We begin with a minibinder of 94 residues that has no settled seat on its target: the prediction cannot place it with confidence. That target is a transglutaminase-like domain-containing protein from Bacillota. Nothing here is measured in a lab; the structures are computed, and each effect is judged from the predicted interface.

Here is the starting design: SKYSRKQFLKELDFFKKEVKEVKKNPEKYSVEDLAFLRGNFLSLLKMYPSKELKEDIKSYKKEAKKLNLEDPKDVIKFLDLFEDFIKKGKEALQ

And here is the target: MKKIKQLANQFREAIEVAKEEREFYKDNAFRNFPIGCCGDTCDLLAQFLLDNDIETYYVRGTYRDGSFEDKQSHAWLLADNHIIIDITGDQFRYTPHLLNYNKSVYVGAENDFYRLFEVDSIDVYEGIAALGDGCQDRLNGLYRKIMRYI

Co-folded model of the target and the binder:
């Protein structure tokens, strides 16, 4: 847990520095990081953790609490079958029905925020190279940019 | 989440400018830069599942995947495919 939290903080900080350095201005999602970036960020963070010998599962969830019109997806990582790793949860800081969740980096047990989501899938993460062809060029480019600030 | 038609057209204009700049100054762009541009465009196409452009998107994806961006002839083909799609997309959606 302590190593995972250190790496997650390091990676989140590197994304923020890369954003300040205008590395992402050509990427429609990451120039507005963390908003709308949860899935892609999970792929990138999971690759970083894998490069540090930490295996994770990619979790996809959907919030549907009482209204299908309030449907909201979110993604995070899971390590050791119980440790949540999420570096984009603060995208919801102005979203009252998602508890105005403001943790820029969360590493820990399931809390009330994650209990709001119905889990749609949990998949072992096997690297960017194992993803579909349409994802690799972009994710590799983003990963290279982020790694410049590690 | 999906883009609106207006958002998609705005992104096509952004990519049009990028392709024009690459064609003007090709020596400034590495294979990695071109791969990143290709990847970002494919990501954009996923954000707008248009019935009007369905066959054009499918054709672009198939042809773009065949191109070796280390080969200068294929880089030219890539940029031409890119411009052609943007032109067709803007004409169909405006």
């Amino acid at each position: 847990m302590k190593k995972i939290k250190q790496l997650a903080n390091q990676f989140r900080e590197a994304i923020e520095v890369a954003k300040e350095e205008r590395e992402f201005y050509k990427d429609n999602a990451f120039r507005n990081f963390p908003i709308g970036c949860c899935g892609d960020t999970c792929d990138l963070l999971a690759q970083f953790l894998l490069d540090n010998d930490i295996e994770t599962y990619y979790v996809r969830g959907t919030y549907r609490d009482g209204s299908f019109e309030d449907k909201q997806s979110h993604a995070w990582l899971l390590a050791d079958n119980h440790i949540i790793i999420d570096i984009t949860g603060d995208q919801f800081r102005y979203t009252p029905h998602l508890l105005n969740y403001n943790k820029s980096v969360y590493v820990g047990a399931e809390n009330d925020f994650y209990r709001l989501f119905e889990v749609d899938s949990i998949d072992v993460y096997e690297g960017i190279a194992a993803l579909g062809d349409g994802c690799q060029d972009r994710l590799n480019g983003l990963y290279r940019k982020i790694m410049r600030y590690i | 989440s999906k883009y609106s038609r207006k958002q998609f057209l705005k992104e096509l204009d952004f990519f049009k400018k990028e392709v024009k700049e690459v064609k003007k100054n090709p020596e400034k762009y590495s294979v990695e830069d071109l791969a990143f541009l290709r990847g970002n465009f494919l990501s954009l196409l996923k954000m707008y599942p248009s019935k009007e452009l369905k066959e054009d998107i499918k054709s672009y994806k198939k042809e773009a995947k065949k191109l070796n961006l280390e080969d200068p002839k294929d880089v030219i083909k890539f940029l031409d495919l890119f411009e052609d799609f943007i032109k067709k997309g803007k004409e169909a959606l405006q």

A script chooses the changes. Each mutant is built on the best design so far, which I'll call the baseline, and compared with it.

## Mutant 1: F15L and S43A

In the variant with F15L in the binder's first helix and S43A in its second, the predicted bond with the target is weaker than in the baseline. Both side chains get smaller, but neither design can be placed reliably, so we have no contacts to explain the drop. We keep the starting design.

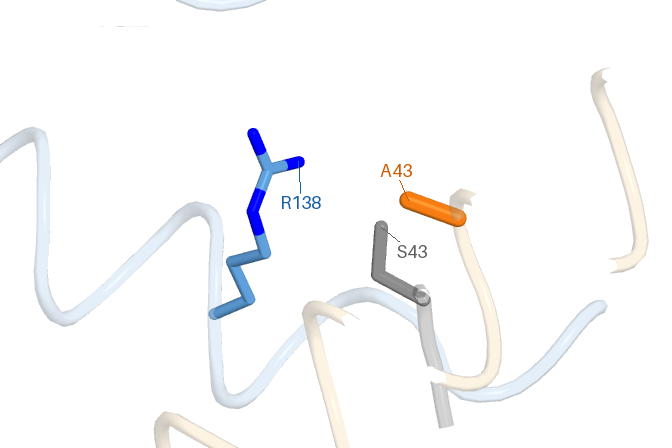
S43A near target R138, with the old side chain gray, the new one orange and the target blue, as in every close-up. These views use one predicted model apiece and draw its polar contacts as dashes; only those that persist from model to model count as bonds in the text.

## Mutant 2: E11N and S43Y

Within the binder, E11N and S43Y together greatly increase its predicted affinity. Now we have a pose to look at. On helix 1, N11 hydrogen-bonds to N28 in a target loop. On helix 2, Y43 lies against R138 in a target helix. Amides pair well with each other, and a ring offers arginine a broad surface, so either change could be helping. We carry both forward.

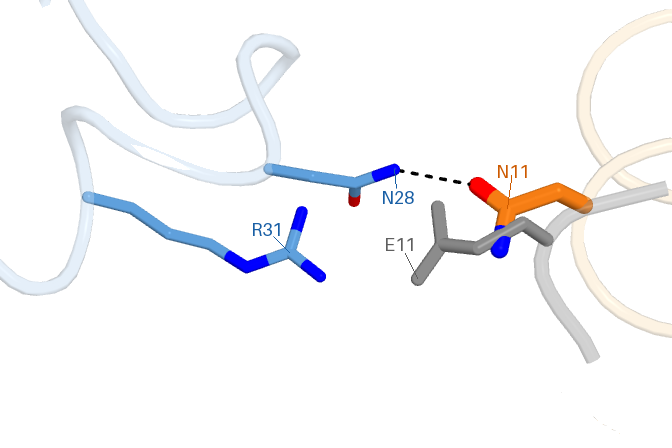
E11N beside target N28 and R31.

## Mutant 3: F36D

Our model estimates that F36D, in helix 2, sharply diminishes binding. In the baseline, this phenylalanine nestles among target R138, G141, L142 and K145. Glycine leaves room on that helix, and its neighbors supply a greasy rim. Aspartate is short, charged and costly to bury, which probably explains why the binder loses its clear placement. F36 stays.

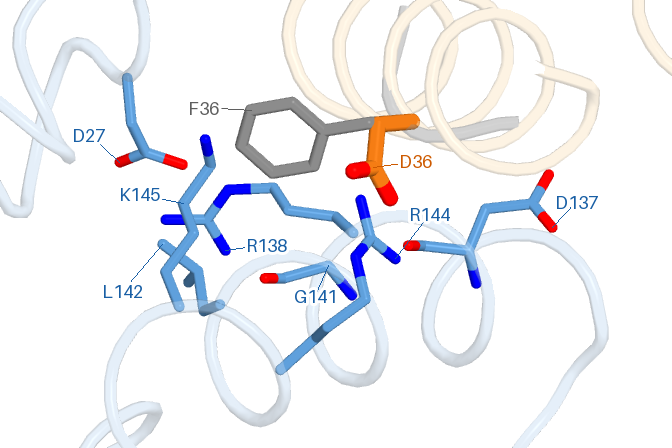
F36D laid onto the baseline pose, with target residues including R138, G141, L142 and K145.

## Mutant 4: E18M and A35G

With E18M and A35G, the modelled bond is much weaker than the baseline's, and the pose becomes uncertain. E18, on helix 1, makes a salt bridge with target K26 that neutral methionine cannot replace. A35 only grazes target D137, but glycine may loosen helix 2. We cannot divide the blame, and we keep neither change.

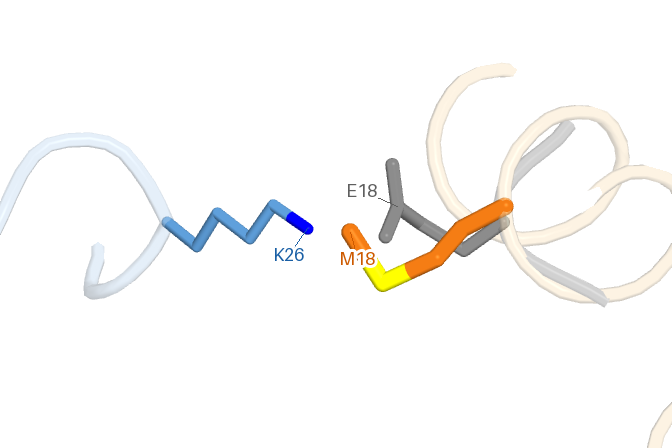
E18M overlaid on the baseline pose, next to target K26.

## Mutant 5: A35E and Y43I

Two changes in helix 2, A35E and Y43I, greatly decrease the binder's computed affinity. The first puts a negative charge beside target D137, where we might expect repulsion. The second replaces the ring resting on target R138 with a shorter, branched side chain. Either could be why no reliable pose emerges. The baseline stands.

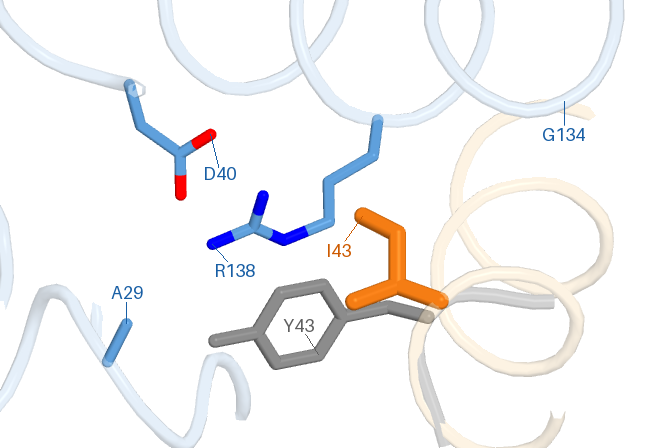
Y43I placed on the baseline pose, among target A29, D40, G134 and R138.

## Mutant 6: Y3R and F14L

By our model's estimate, Y3R with F14L cuts binding severely. In the baseline, Y3 reaches from a binder loop to hydrogen-bond with target N28, while F14 on helix 1 leans against target K26. Both rings are now gone, and arginine adds positive charge near a stretch of target that already has some. Either may unsettle the docking, which is no longer well defined. We drop both.

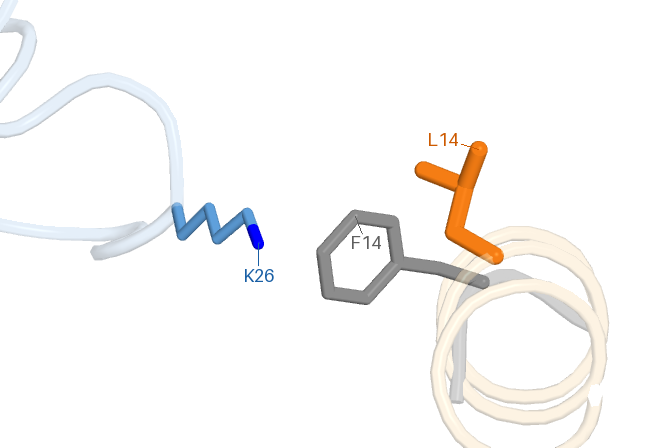
F14L laid onto the baseline pose, beside target K26.

## Mutant 7: Y43A

In the Y43A variant, the predicted bond is far weaker than in the baseline. This time position 43 changes alone. Cutting the side chain back to a methyl group removes the ring that meets target R138, and binder N11, though still present, is not enough to hold the pose. I infer that the tyrosine's packing supports the interface, and we retain it.

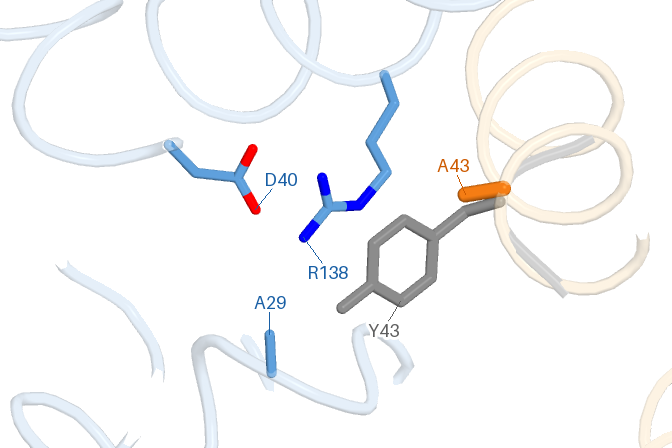
Y43A overlaid on the baseline pose, with target A29, D40 and R138.

## Mutant 8: K61R

Within the binder's third helix, K61R increases its predicted affinity. The lysine has no consistent partner, and the arginine merely brushes target G134, which hardly explains the gain. Other contacts shift too: binder F14 now meets target Y25, F15 meets target N28, and F36 meets target D27, while binder N40 stops resting on target R138. Perhaps the whole interface settles a little differently. R61 joins the baseline.

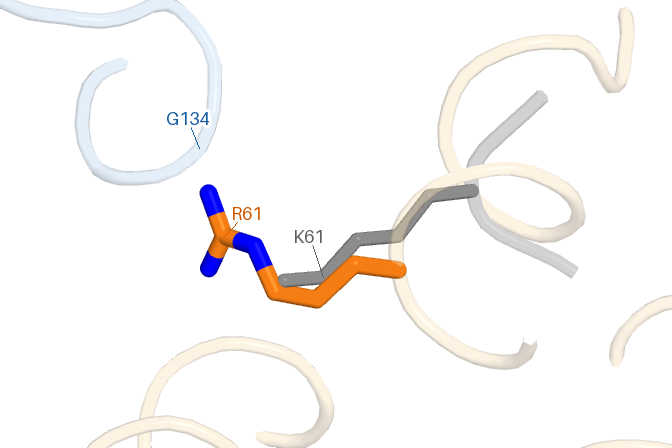
K61R near target G134.

## Mutant 9: E32D and Y43L

Our model estimates that E32D with Y43L greatly diminishes binding, leaving no dependable pose. E32, on helix 2, forms a salt bridge with target R144; aspartate keeps the charge but may fall short. Binder Y43 now rests on both target N28 and R138, and leucine, like isoleucine and alanine, lacks its flat ring. Both are plausible costs, and neither change survives.

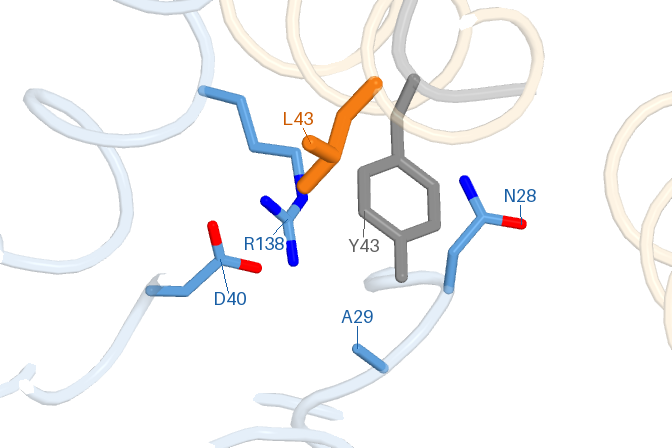
Y43L placed on the baseline pose, among target N28, A29, D40 and R138.

## Mutant 10: G39Q and R61S

With G39Q and R61S, the computed bond is much weaker than the baseline's. G39, on helix 2, lightly contacts target D137 and R138 without any side chain, so glutamine may simply not fit. Serine at binder position 61 probably cannot reach target G134. I suspect crowding, but with paired changes and an uncertain pose, that remains a guess. We keep the baseline.

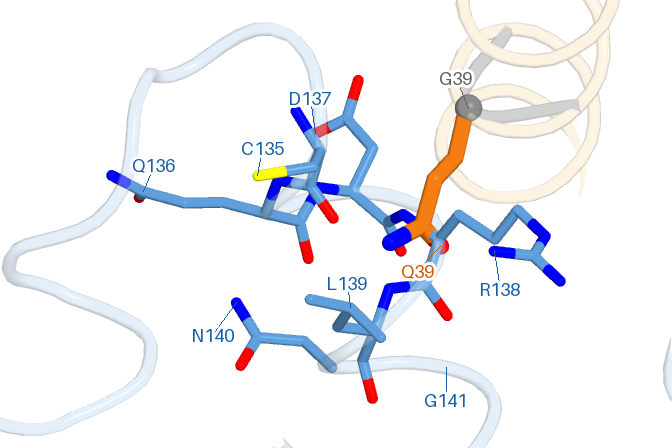
G39Q laid onto the baseline pose, facing the target stretch from C135 to G141.

## Mutant 11: S1Q and E18W

Together, S1Q and E18W sharply decrease the binder's predicted affinity. Here we still get a pose. At the binder's tip, position 1 trades a glancing contact with target I35 for one with target G36. Binder W18 still lies against target K26, but the salt bridge is gone. That lost charge pairing seems the likelier cause and would fit E18M too, although neither mutant isolates it. We discard both changes.

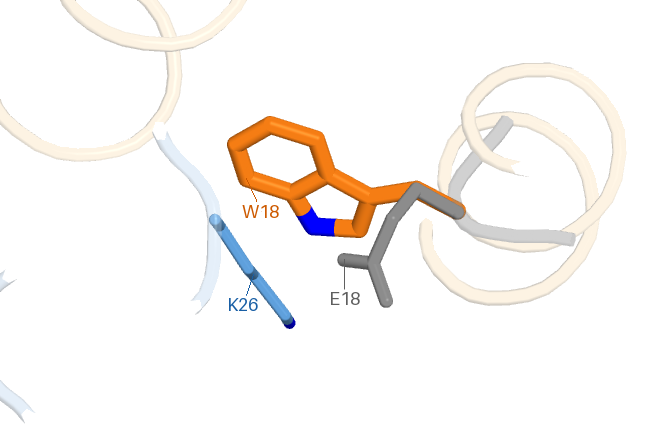
E18W beside target K26.

## Mutant 12: F36M

For F36M, our model estimates a large loss of binding. The baseline's ring now touches target K26 and D27 as well as R138, G141, L142 and K145, spanning loop and helix. Methionine is hydrophobic, yet the pose becomes unreliable, just as with aspartate. So greasiness alone appears insufficient, and the ring's rigid shape probably matters. We stay with F36.

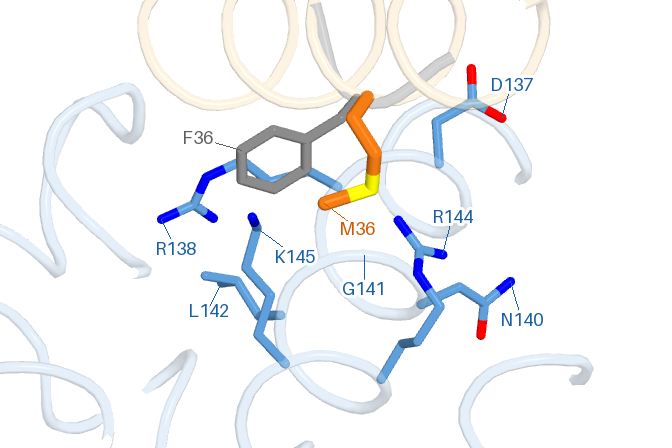
F36M overlaid on the baseline pose, with target residues including R138, G141, L142 and K145.

## Mutant 13: R61Q

In the R61Q variant, the predicted bond is about as strong as in the baseline. Glutamine gives up the faint touch on target G134 and finds no lasting partner. This suggests that neither that contact nor the positive charge is needed, and it leaves arginine's earlier advantage over lysine unexplained. With no clear gain, R61 remains.

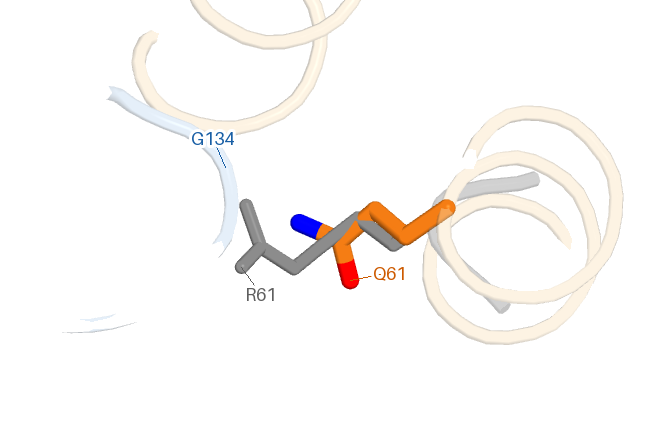
R61Q near target G134.

## Mutant 14: E32L

Within the binder, E32L greatly decreases its modelled affinity. Glutamate both lies along target R144 and pairs with its charge. Leucine could offer packing but no salt bridge, and the binder no longer finds a definite position. This single change suggests that the acid matters here, so we keep E32.

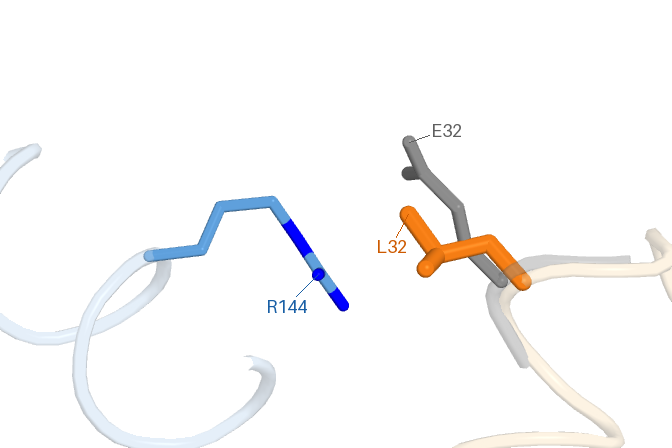
E32L placed on the baseline pose, next to target R144.

## Mutant 15: F36V and N40H

Our model estimates that F36V with N40H steeply diminishes binding, and the pose is again uncertain. Valine is probably too small to fill the phenylalanine's place. N40, one turn along binder helix 2, hydrogen-bonds to target D27 and N28 in a network involving both backbones, which a bulkier histidine may disrupt. Losing F36 could suffice, so we cannot judge histidine separately. Neither change is kept.

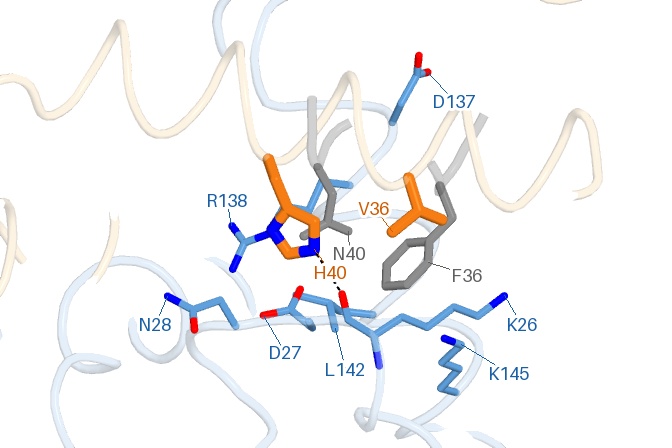
F36V and N40H with target K26, D27, N28, D137, R138, L142 and K145.

## Mutant 16: F15W and A35K

In the variant with F15W and A35K, the predicted bond is stronger than in the baseline. Where binder F15 rests on target N28, tryptophan also reaches target K26 and adds a hydrogen bond to N28, something phenylalanine's ring cannot supply. Where binder A35 skims target D137, lysine packs against it, plausibly helped by their opposite charges. Binder N40 also gains a hydrogen bond to the backbone of target K26. We cannot split the credit, and we keep both changes.

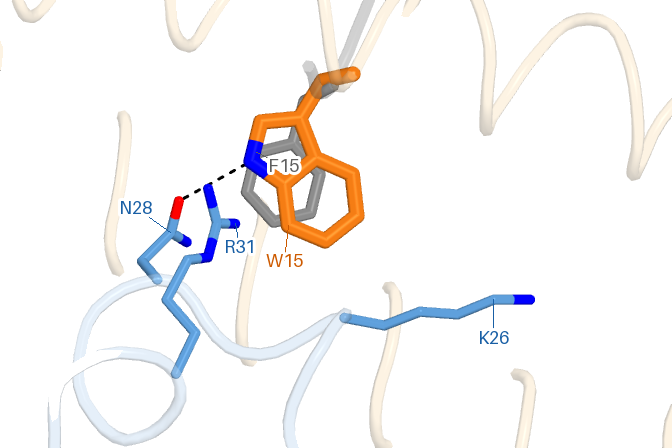
F15W beside target K26, N28 and R31.

## What this target asks of a binder

That mutant is our best design, with far better predicted binding than the start and a confidently modelled interface. It carries E11N, F15W, A35K, S43Y and K61R.

Here is its sequence: SKYSRKQFLKNLDFWKKEVKEVKKNPEKYSVEDLKFLRGNFLYLLKMYPSKELKEDIKSYRKEAKKLNLEDPKDVIKFLDLFEDFIKKGKEALQ

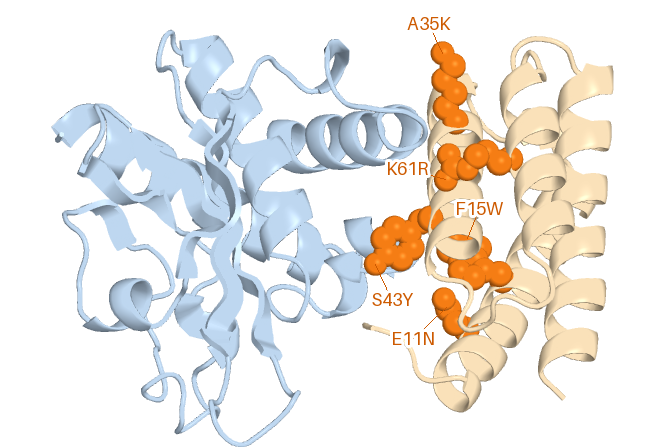
The whole final complex, with the target pale blue, the binder pale orange and the side chains that differ from the start as orange spheres.

So what do the predictions favor? At the center, they favor rings on binder helix 2: F36 over the target patch around G141 and L142, and Y43 against target N28, A29 and R138. Single changes support both.

Around target N28, they favor hydrogen-bond partners, here binder Y3, N11, W15 and N40, with F14 packing nearby on target Y25 and R31. None of these is tested alone.

Around that core, they favor complementary charges. Binder E32 faces target R144, and binder E18 pairs with target K26. Binder K35 and R38 meet target D137, and binder K65 pairs with target D133. Of these, only E32 is tested alone, and R38 and K65 are never varied. Position 61 accepts arginine or glutamine about equally.

Finally, the predictions argue against replacing either central ring with a nonaromatic side chain, or trading the acid at binder position 32 for a hydrophobic one. More tentatively, they advise against removing the acid at 18, adding one at 35, or putting bulk at 39, where glycine seems to let the two proteins sit close.